Student: How does a binder grip a surface where hydrophobic strand residues lie among charged side chains and exposed backbone? That is the problem posed by this site on AlgF, an alginate biosynthesis protein from Azotobacter vinelandii.

The target sequence is: AGDAALYEAVAPKGSTFVRLYNASNQEVSANVGSINLEDVSPLSSSGFEYLPAGQYSARVGSQNLPVNLSAEHYYTLVTQSGAAPLLVEEPAFKSKQKALLRVQNLSDKPLTLKTADGKTEVVKSVEPKGRGDREINPVKANLALFDGERKVADLKPISLARGEVVCLYVTGTANQLNPVWVKPPVKE

The starting minibinder is: MKTEEELEALAKRIVMQYAFAGNDPKKKAEIKKRIKELKGSKEILRRQFKKYVGDSEEVKKLLRQ

Predicted complex (target, then binder):
Amino acid sequence: AGDAALYEAVAPKGSTFVRLYNASNQEVSANVGSINLEDVSPLSSSGFEYLPAGQYSARVGSQNLPVNLSAEHYYTLVTQSGAAPLLVEEPAFKSKQKALLRVQNLSDKPLTLKTADGKTEVVKSVEPKGRGDREINPVKANLALFDGERKVADLKPISLARGEVVCLYVTGTANQLNPVWVKPPVKE
Amino acid sequence: MKTEEELEALAKRIVMQYAFAGNDPKKKAEIKKRIKELKGSKEILRRQFKKYVGDSEEVKKLLRQ
């Protein structure tokens, strides 16, 4: 099953889903209503937690972010050094046979995801602050980010199974991109 | 003509094209054509598919031609 199917099976009707991705250089905690996303290390993510849909003032580190969280939607709070926190929506994916590869480009460059040898385009150019989604077959692969035809970052290998969603969060600037694969925890 | 290493590289490229084709019928058709062009290399294709995407029924059907 996919990420959405897993969380929907255990969460009450009307729930919304939130996680924290920490792109800063310090450990960060967040609170949204009844949930706490504690002690998230640099360049890593919490799992998704669920809470009733609605409006909240999310606390992210020392800053607050007003959010409107829709029922049955998935959101990632993102914190970066020197920038206000962001709320990113990640549309649910419910396929039992395919996988979803998602790029969240929070850098300042348009970026294309290709196989590491540059020969197969995986996700077409994603503008700064944009999202690129690609439904794919399950696969083990080495991928890289490209600015046009120029490789700008090799990525850690991925392995996606049926129903899985993995999101590449890309932060940083042209001189130092910080791409990280973010998956929800699949166990416990 | 082609070495085993060259055939493995071509097979891997076909496997990646399959993995990232989504539901695009033009890409699916091209993949079937490329598989036929590797006639006599079906075992190399089978190994590369198993290595990177697994041995599903969809893959078995694709390789039966």

Tutor: All structures and binding outcomes here are computed, not measured. At the start, the binder's first helix lays M16, A19 and F20 against a patch around target V139. Binder Y18 and A19 hydrogen-bond to target N137, while Y52, in the third helix, pairs its backbone with that of target K140.

Student: What does K27→E do in the binder's second helix?

Tutor: It is predicted to be tolerated, with no gain. It removes a positive charge near target R134, but the glutamate only grazes that arginine. Binder K28 also approaches the like-charged target K98, and binder F20 loses some packing, perhaps offsetting any relief. The starting design remains the parent, meaning the best design so far.

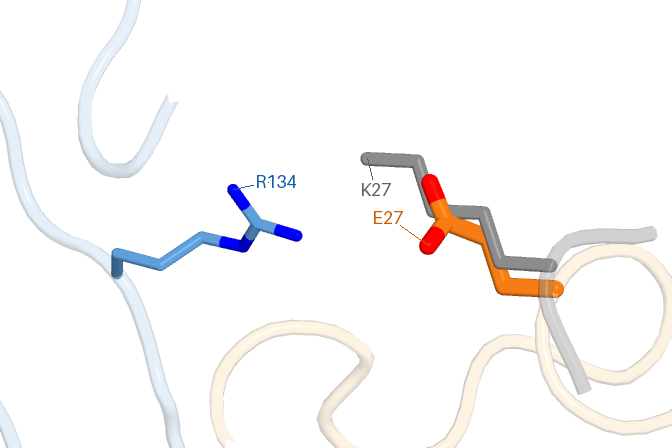
K27→E is shown beside target R134, with the old side chain gray, the new one orange and target residues blue. Only one of the repeated predictions is pictured each time, with dashes for its possible hydrogen bonds; the description keeps to bonds found in a majority of the models.

Student: And Y52→W, in the third helix?

Tutor: Predicted binding is weaker, so tyrosine stays. Tryptophan keeps the backbone bond to target K140 and adds packing against it, while binder F20 loses touch with target T115. These contacts do not clearly explain the decline.

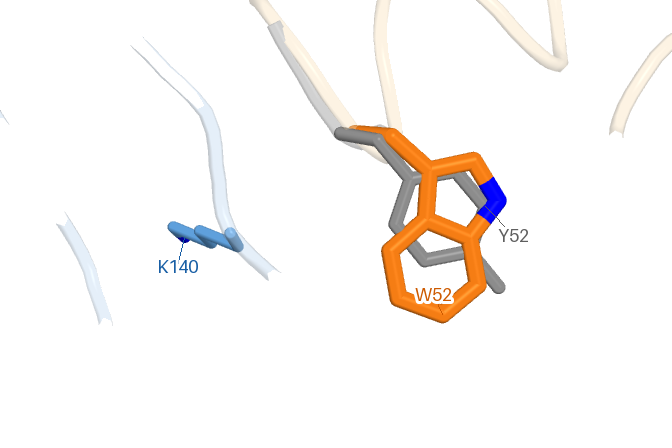
Y52→W is shown with target K140.

Student: What about E5→A + K28→L + I31→V, across the first two helices?

Tutor: This step is predicted to be advantageous and becomes the parent. None of these residues has a steady target contact before or after. The effect may come through helix stability or the binder's internal packing, and no single change can take the credit.

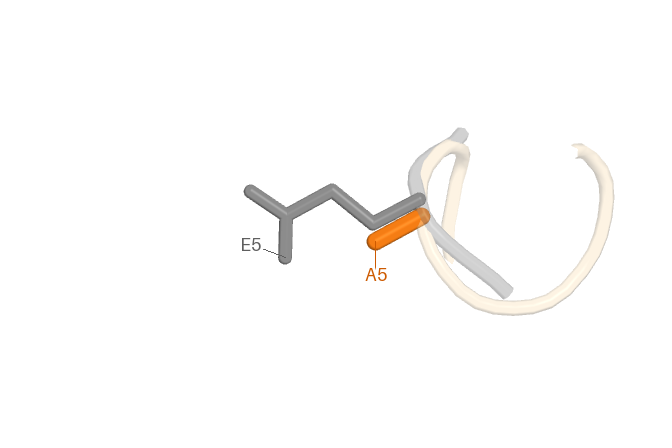
E5→A is shown, with no target residue near enough to draw.

Student: How does N23→Q fare, in the loop after the first helix?

Tutor: Predicted binding is essentially unchanged, and the parent stands. Asparagine already hydrogen-bonds to target E135. The longer glutamine preserves that bond and reaches target K98, without evident benefit.

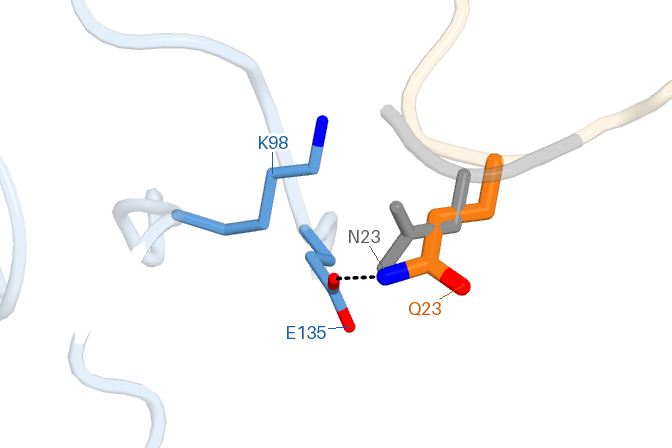
N23→Q is shown with target K98 and E135.

Student: What happens with M16→E + N23→D + K39→D, in the first helix and the loops?

Tutor: It is predicted to be very damaging and is dropped. Methionine rests against target T115 and V139, whereas glutamate gives up that packing and sits near the negative target D117. Binder D23 gains a salt bridge to target K98, but faces a like charge at E135, its position's former hydrogen-bond partner. Position 39 makes no steady contact. Lost packing and repulsion are plausible causes, though the changes cannot be separated.

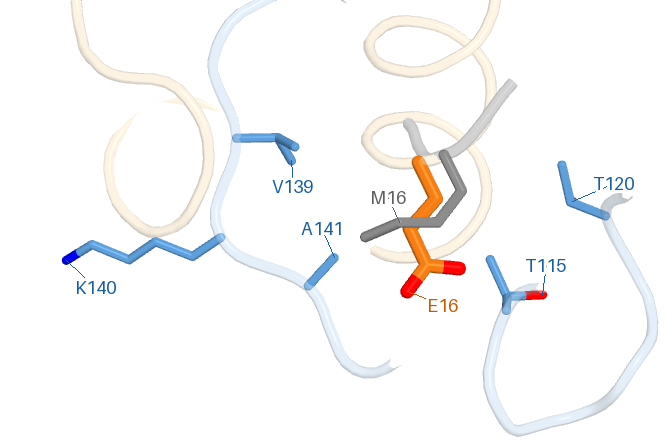
M16→E is shown with target T115, T120, V139, K140 and A141.

Student: And R13→W + Y18→N + Y52→D, in the first and third helices?

Tutor: Predicted binding is far weaker, so the parent stays. Arginine's packing against target K119 gives way to a glancing contact with T120. Positions 18 and 52 keep their backbone bonds, but residue 18 no longer packs against target N137. Binder F20 also loses target V139 and L143, and binder N23 loses its bond to E135. Backbone bonds alone seem insufficient to preserve the fit.

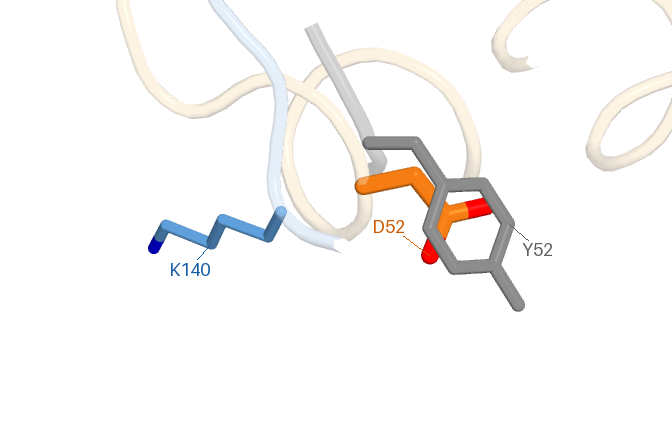
Y52→D is shown with target K140.

Student: What does K27→E do in the present parent?

Tutor: It is expected to help slightly and is carried forward. Here the lysine has no steady target contact, while glutamate forms a salt bridge with target R134. The same change made no such bridge in the starting design, which suggests that its value depends on the surrounding binder.

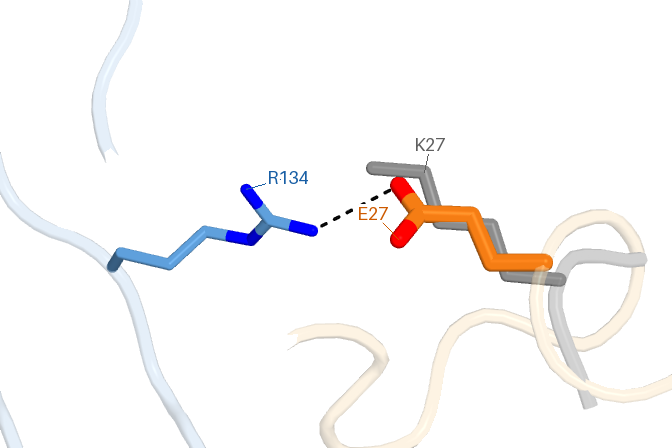
K27→E is shown with target R134.

Student: How about Q17→T, in the first helix?

Tutor: It is computed to be neutral and is not kept. Glutamine only brushes target T120, so the shorter threonine probably has little to lose by missing it. Binder F20 also slips away from target L143 without a clear cost.

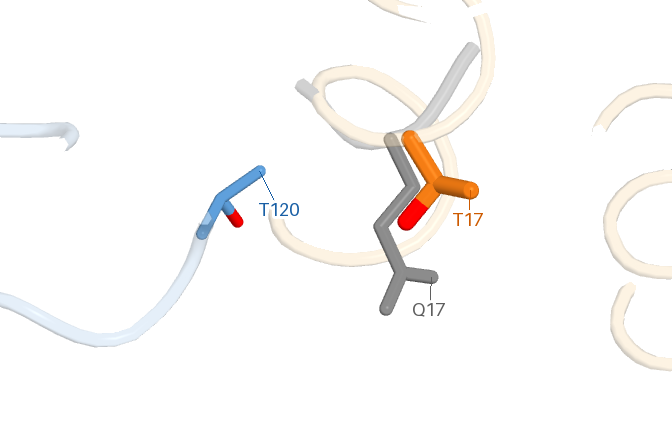
Q17→T is shown with target T120.

Student: And V53→W, in the third helix?

Tutor: It is computed to be highly unfavorable, and valine stays. Valine sits against target V139, but with tryptophan the binder cannot be placed reliably. The large ring may not fit there, although no trustworthy contacts are available to confirm that.

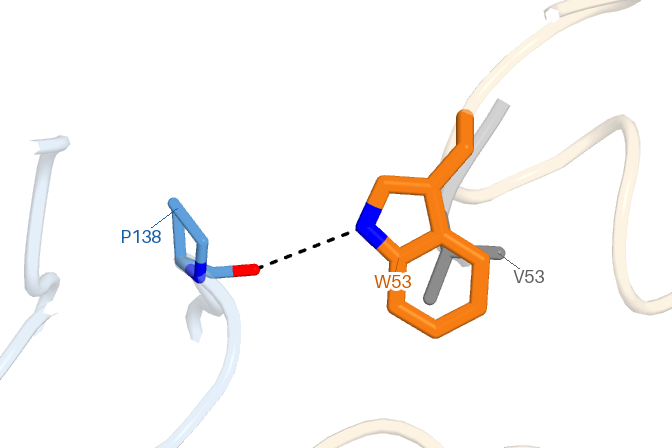
V53→W is shown with target P138, the old binder overlaid on the new pose.

Student: What comes of N23→S + E27→Y + V53→S, spanning the first loop and the next two helices?

Tutor: Predicted binding is stronger, making this the new parent. Binder S23 keeps the hydrogen bond to target E135, though the packing against K98 goes. Binder S53 trades contact with target V139 for a hydrogen bond to the P138 backbone, and binder Y18 gains another bond to N137. Tyrosine at 27 only skims target R134, so the salt bridge is lost. The new hydrogen bonds may outweigh that loss, but the gain belongs to the combination.

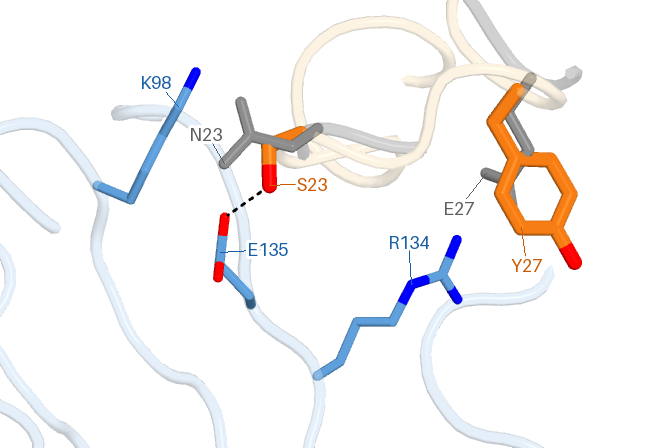
N23→S + E27→Y is shown with target K98, R134 and E135.

Student: What about A19→N, in the first helix?

Tutor: It is expected to hurt badly, so alanine stays. Asparagine retains the backbone bond to target N137 and the contact with V139. However, binder M16 loses V139 and binder Y18 loses its added bond to N137, while new packing appears at target A141 and R134. A larger, polar group in this close approach probably disturbs its neighbors and is costly to shield from water.

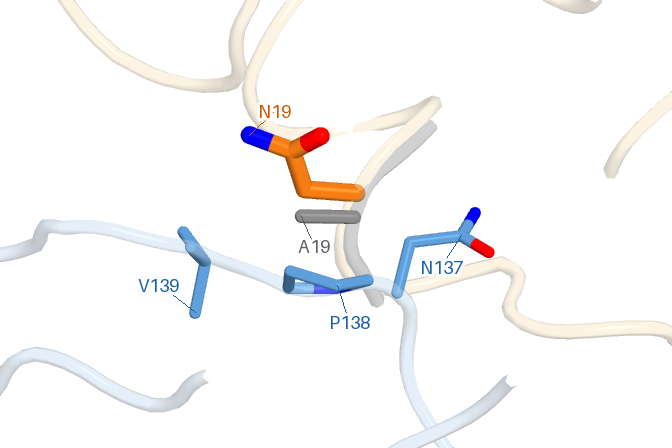
A19→N is shown with target N137, P138 and V139.

Student: And L7→I + Q17→I + A21→M, all in the first helix?

Tutor: This is computed to be slightly unfavorable and is set aside. Neither isoleucine makes steady target contact. Alanine lightly touches target R134 and E135, whereas methionine lies against T120. Binder R13 gains hydrogen bonds to target K119 and T120, but binder Y18 and G22 lose bonds to N137, possibly a poor exchange.

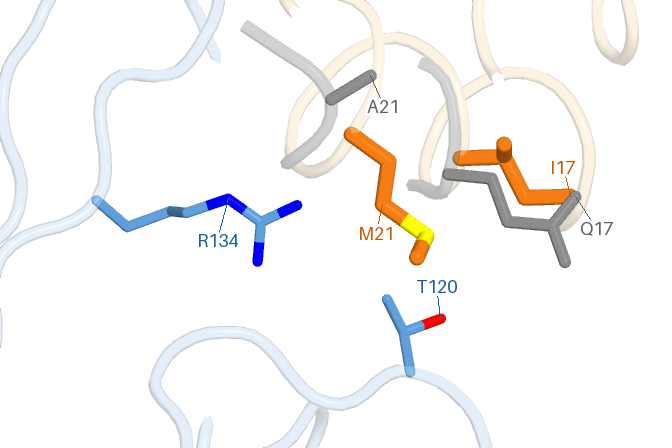
A21→M + Q17→I is shown with target T120 and R134.

Student: How does Q17→V + F20→D + Y52→E fare, in the first and third helices?

Tutor: It is predicted to be severely damaging, and the parent stands. No dependable binding arrangement emerges. In the parent, F20 nestles against target V122, I136, V139 and L143, a hydrophobic surface poorly suited to aspartate. That is a likely cause, but the other changes may contribute.

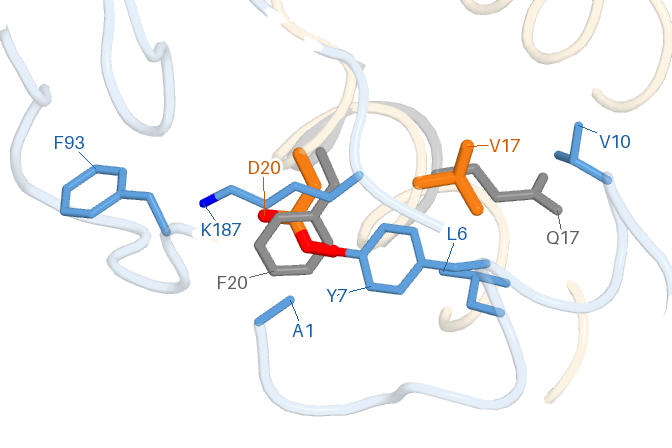
F20→D + Q17→V is shown with target A1, L6, Y7, V10, F93 and K187, the old binder overlaid on the new pose.

Student: What of Q17→I + Y18→W + Y27→L, in the first two helices?

Tutor: Predicted binding is weaker, so none is kept. Positions 17 and 27 remain marginal contacts. Tryptophan preserves the packing and backbone bond at target N137 but lacks tyrosine's additional hydrogen bond. Binder G22 and S23 lose their bonds to target N137 and E135. Again, new bonds from binder R13 to target K119 and T120 apparently fail to compensate.

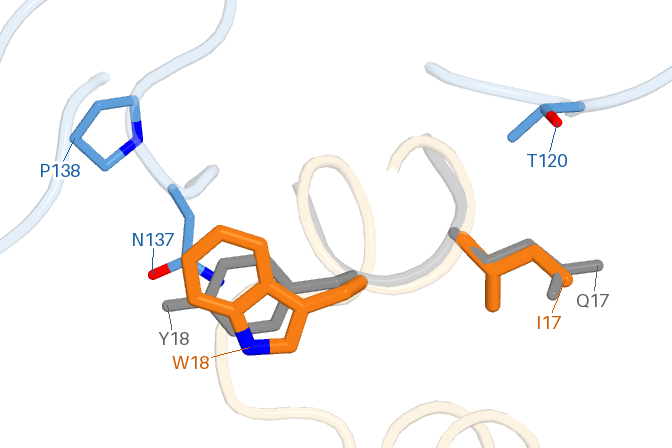
Y18→W + Q17→I is shown with target T120, N137 and P138.

Student: What does R13→E do, in the first helix?

Tutor: It is predicted to be tolerated, leaving the parent in place. Glutamate removes the like-charge pairing with target K119 and still leans against it, but forms no salt bridge. Binder M16 gains contact with target T120, while binder Y18 loses a bond to N137, so small effects may cancel.

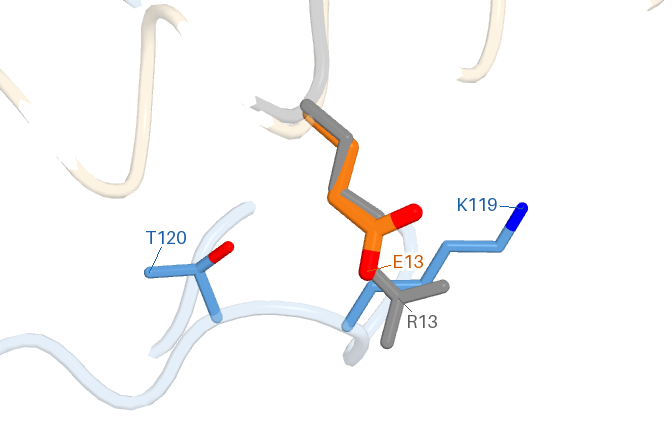
R13→E is shown with target K119 and T120.

Student: And A5→E + R13→E + S53→V, in the first and third helices?

Tutor: Predicted binding is about the same, and the parent is retained. Position 5 still has no steady contact, E13 rests against target K119, and binder Y18 again loses a bond. Valine gives up serine's hydrogen bond and only grazes target P138 and V139, suggesting that this bond is not essential.

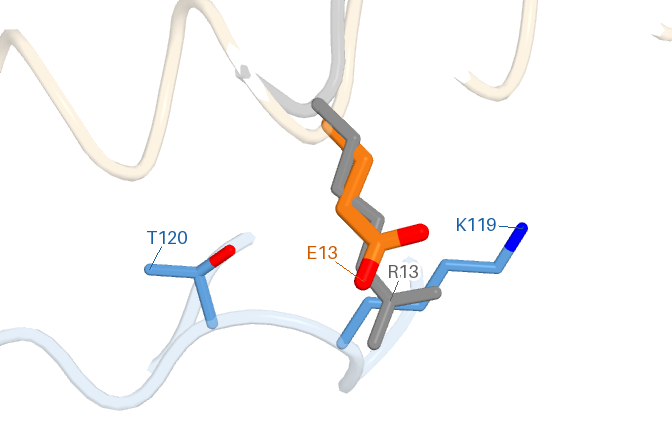
R13→E is shown beside target K119 and T120.

Student: Which design comes out best overall?

Tutor: The one carrying E5→A + N23→S + K27→Y + K28→L + I31→V + V53→S. Its predicted binding is far stronger than the starting design's. Its interface is modelled with confidence and includes a salt bridge from binder E58 to target K98.

Its sequence is: MKTEAELEALAKRIVMQYAFAGSDPKYLAEVKKRIKELKGSKEILRRQFKKYSGDSEEVKKLLRQ

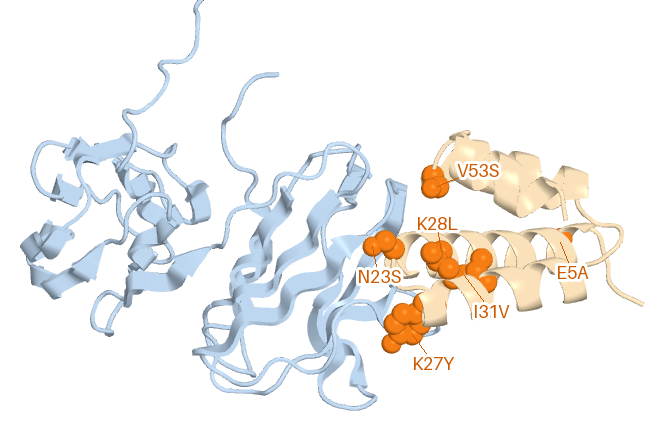
The whole final complex is shown with the target pale blue, the binder pale orange and side chains that differ from the start as orange spheres.

Student: So what does this target want from a binder?

Tutor: The predictions favor a hydrophobic center on the first helix: M16 against target T115 and V139, a small alanine at 19, and F20 against target V122, I136, V139 and L143. Around it, they favor hydrogen bonds from binder Y18, A19 and G22 to target N137, from a neutral polar residue at 23 to target E135, and from the backbone of Y52 to target K140. Position 53 suits something small, either serine or valine.

They disfavor tryptophan at 52 or 53 and asparagine at 19. Acidic residues at 16 or 20 and replacements for Y18 also look risky, though that evidence comes from combined changes. Matching charges at binder positions 13 and 27 offers little predicted gain, while residues away from the interface deserve attention even when they touch nothing on the target.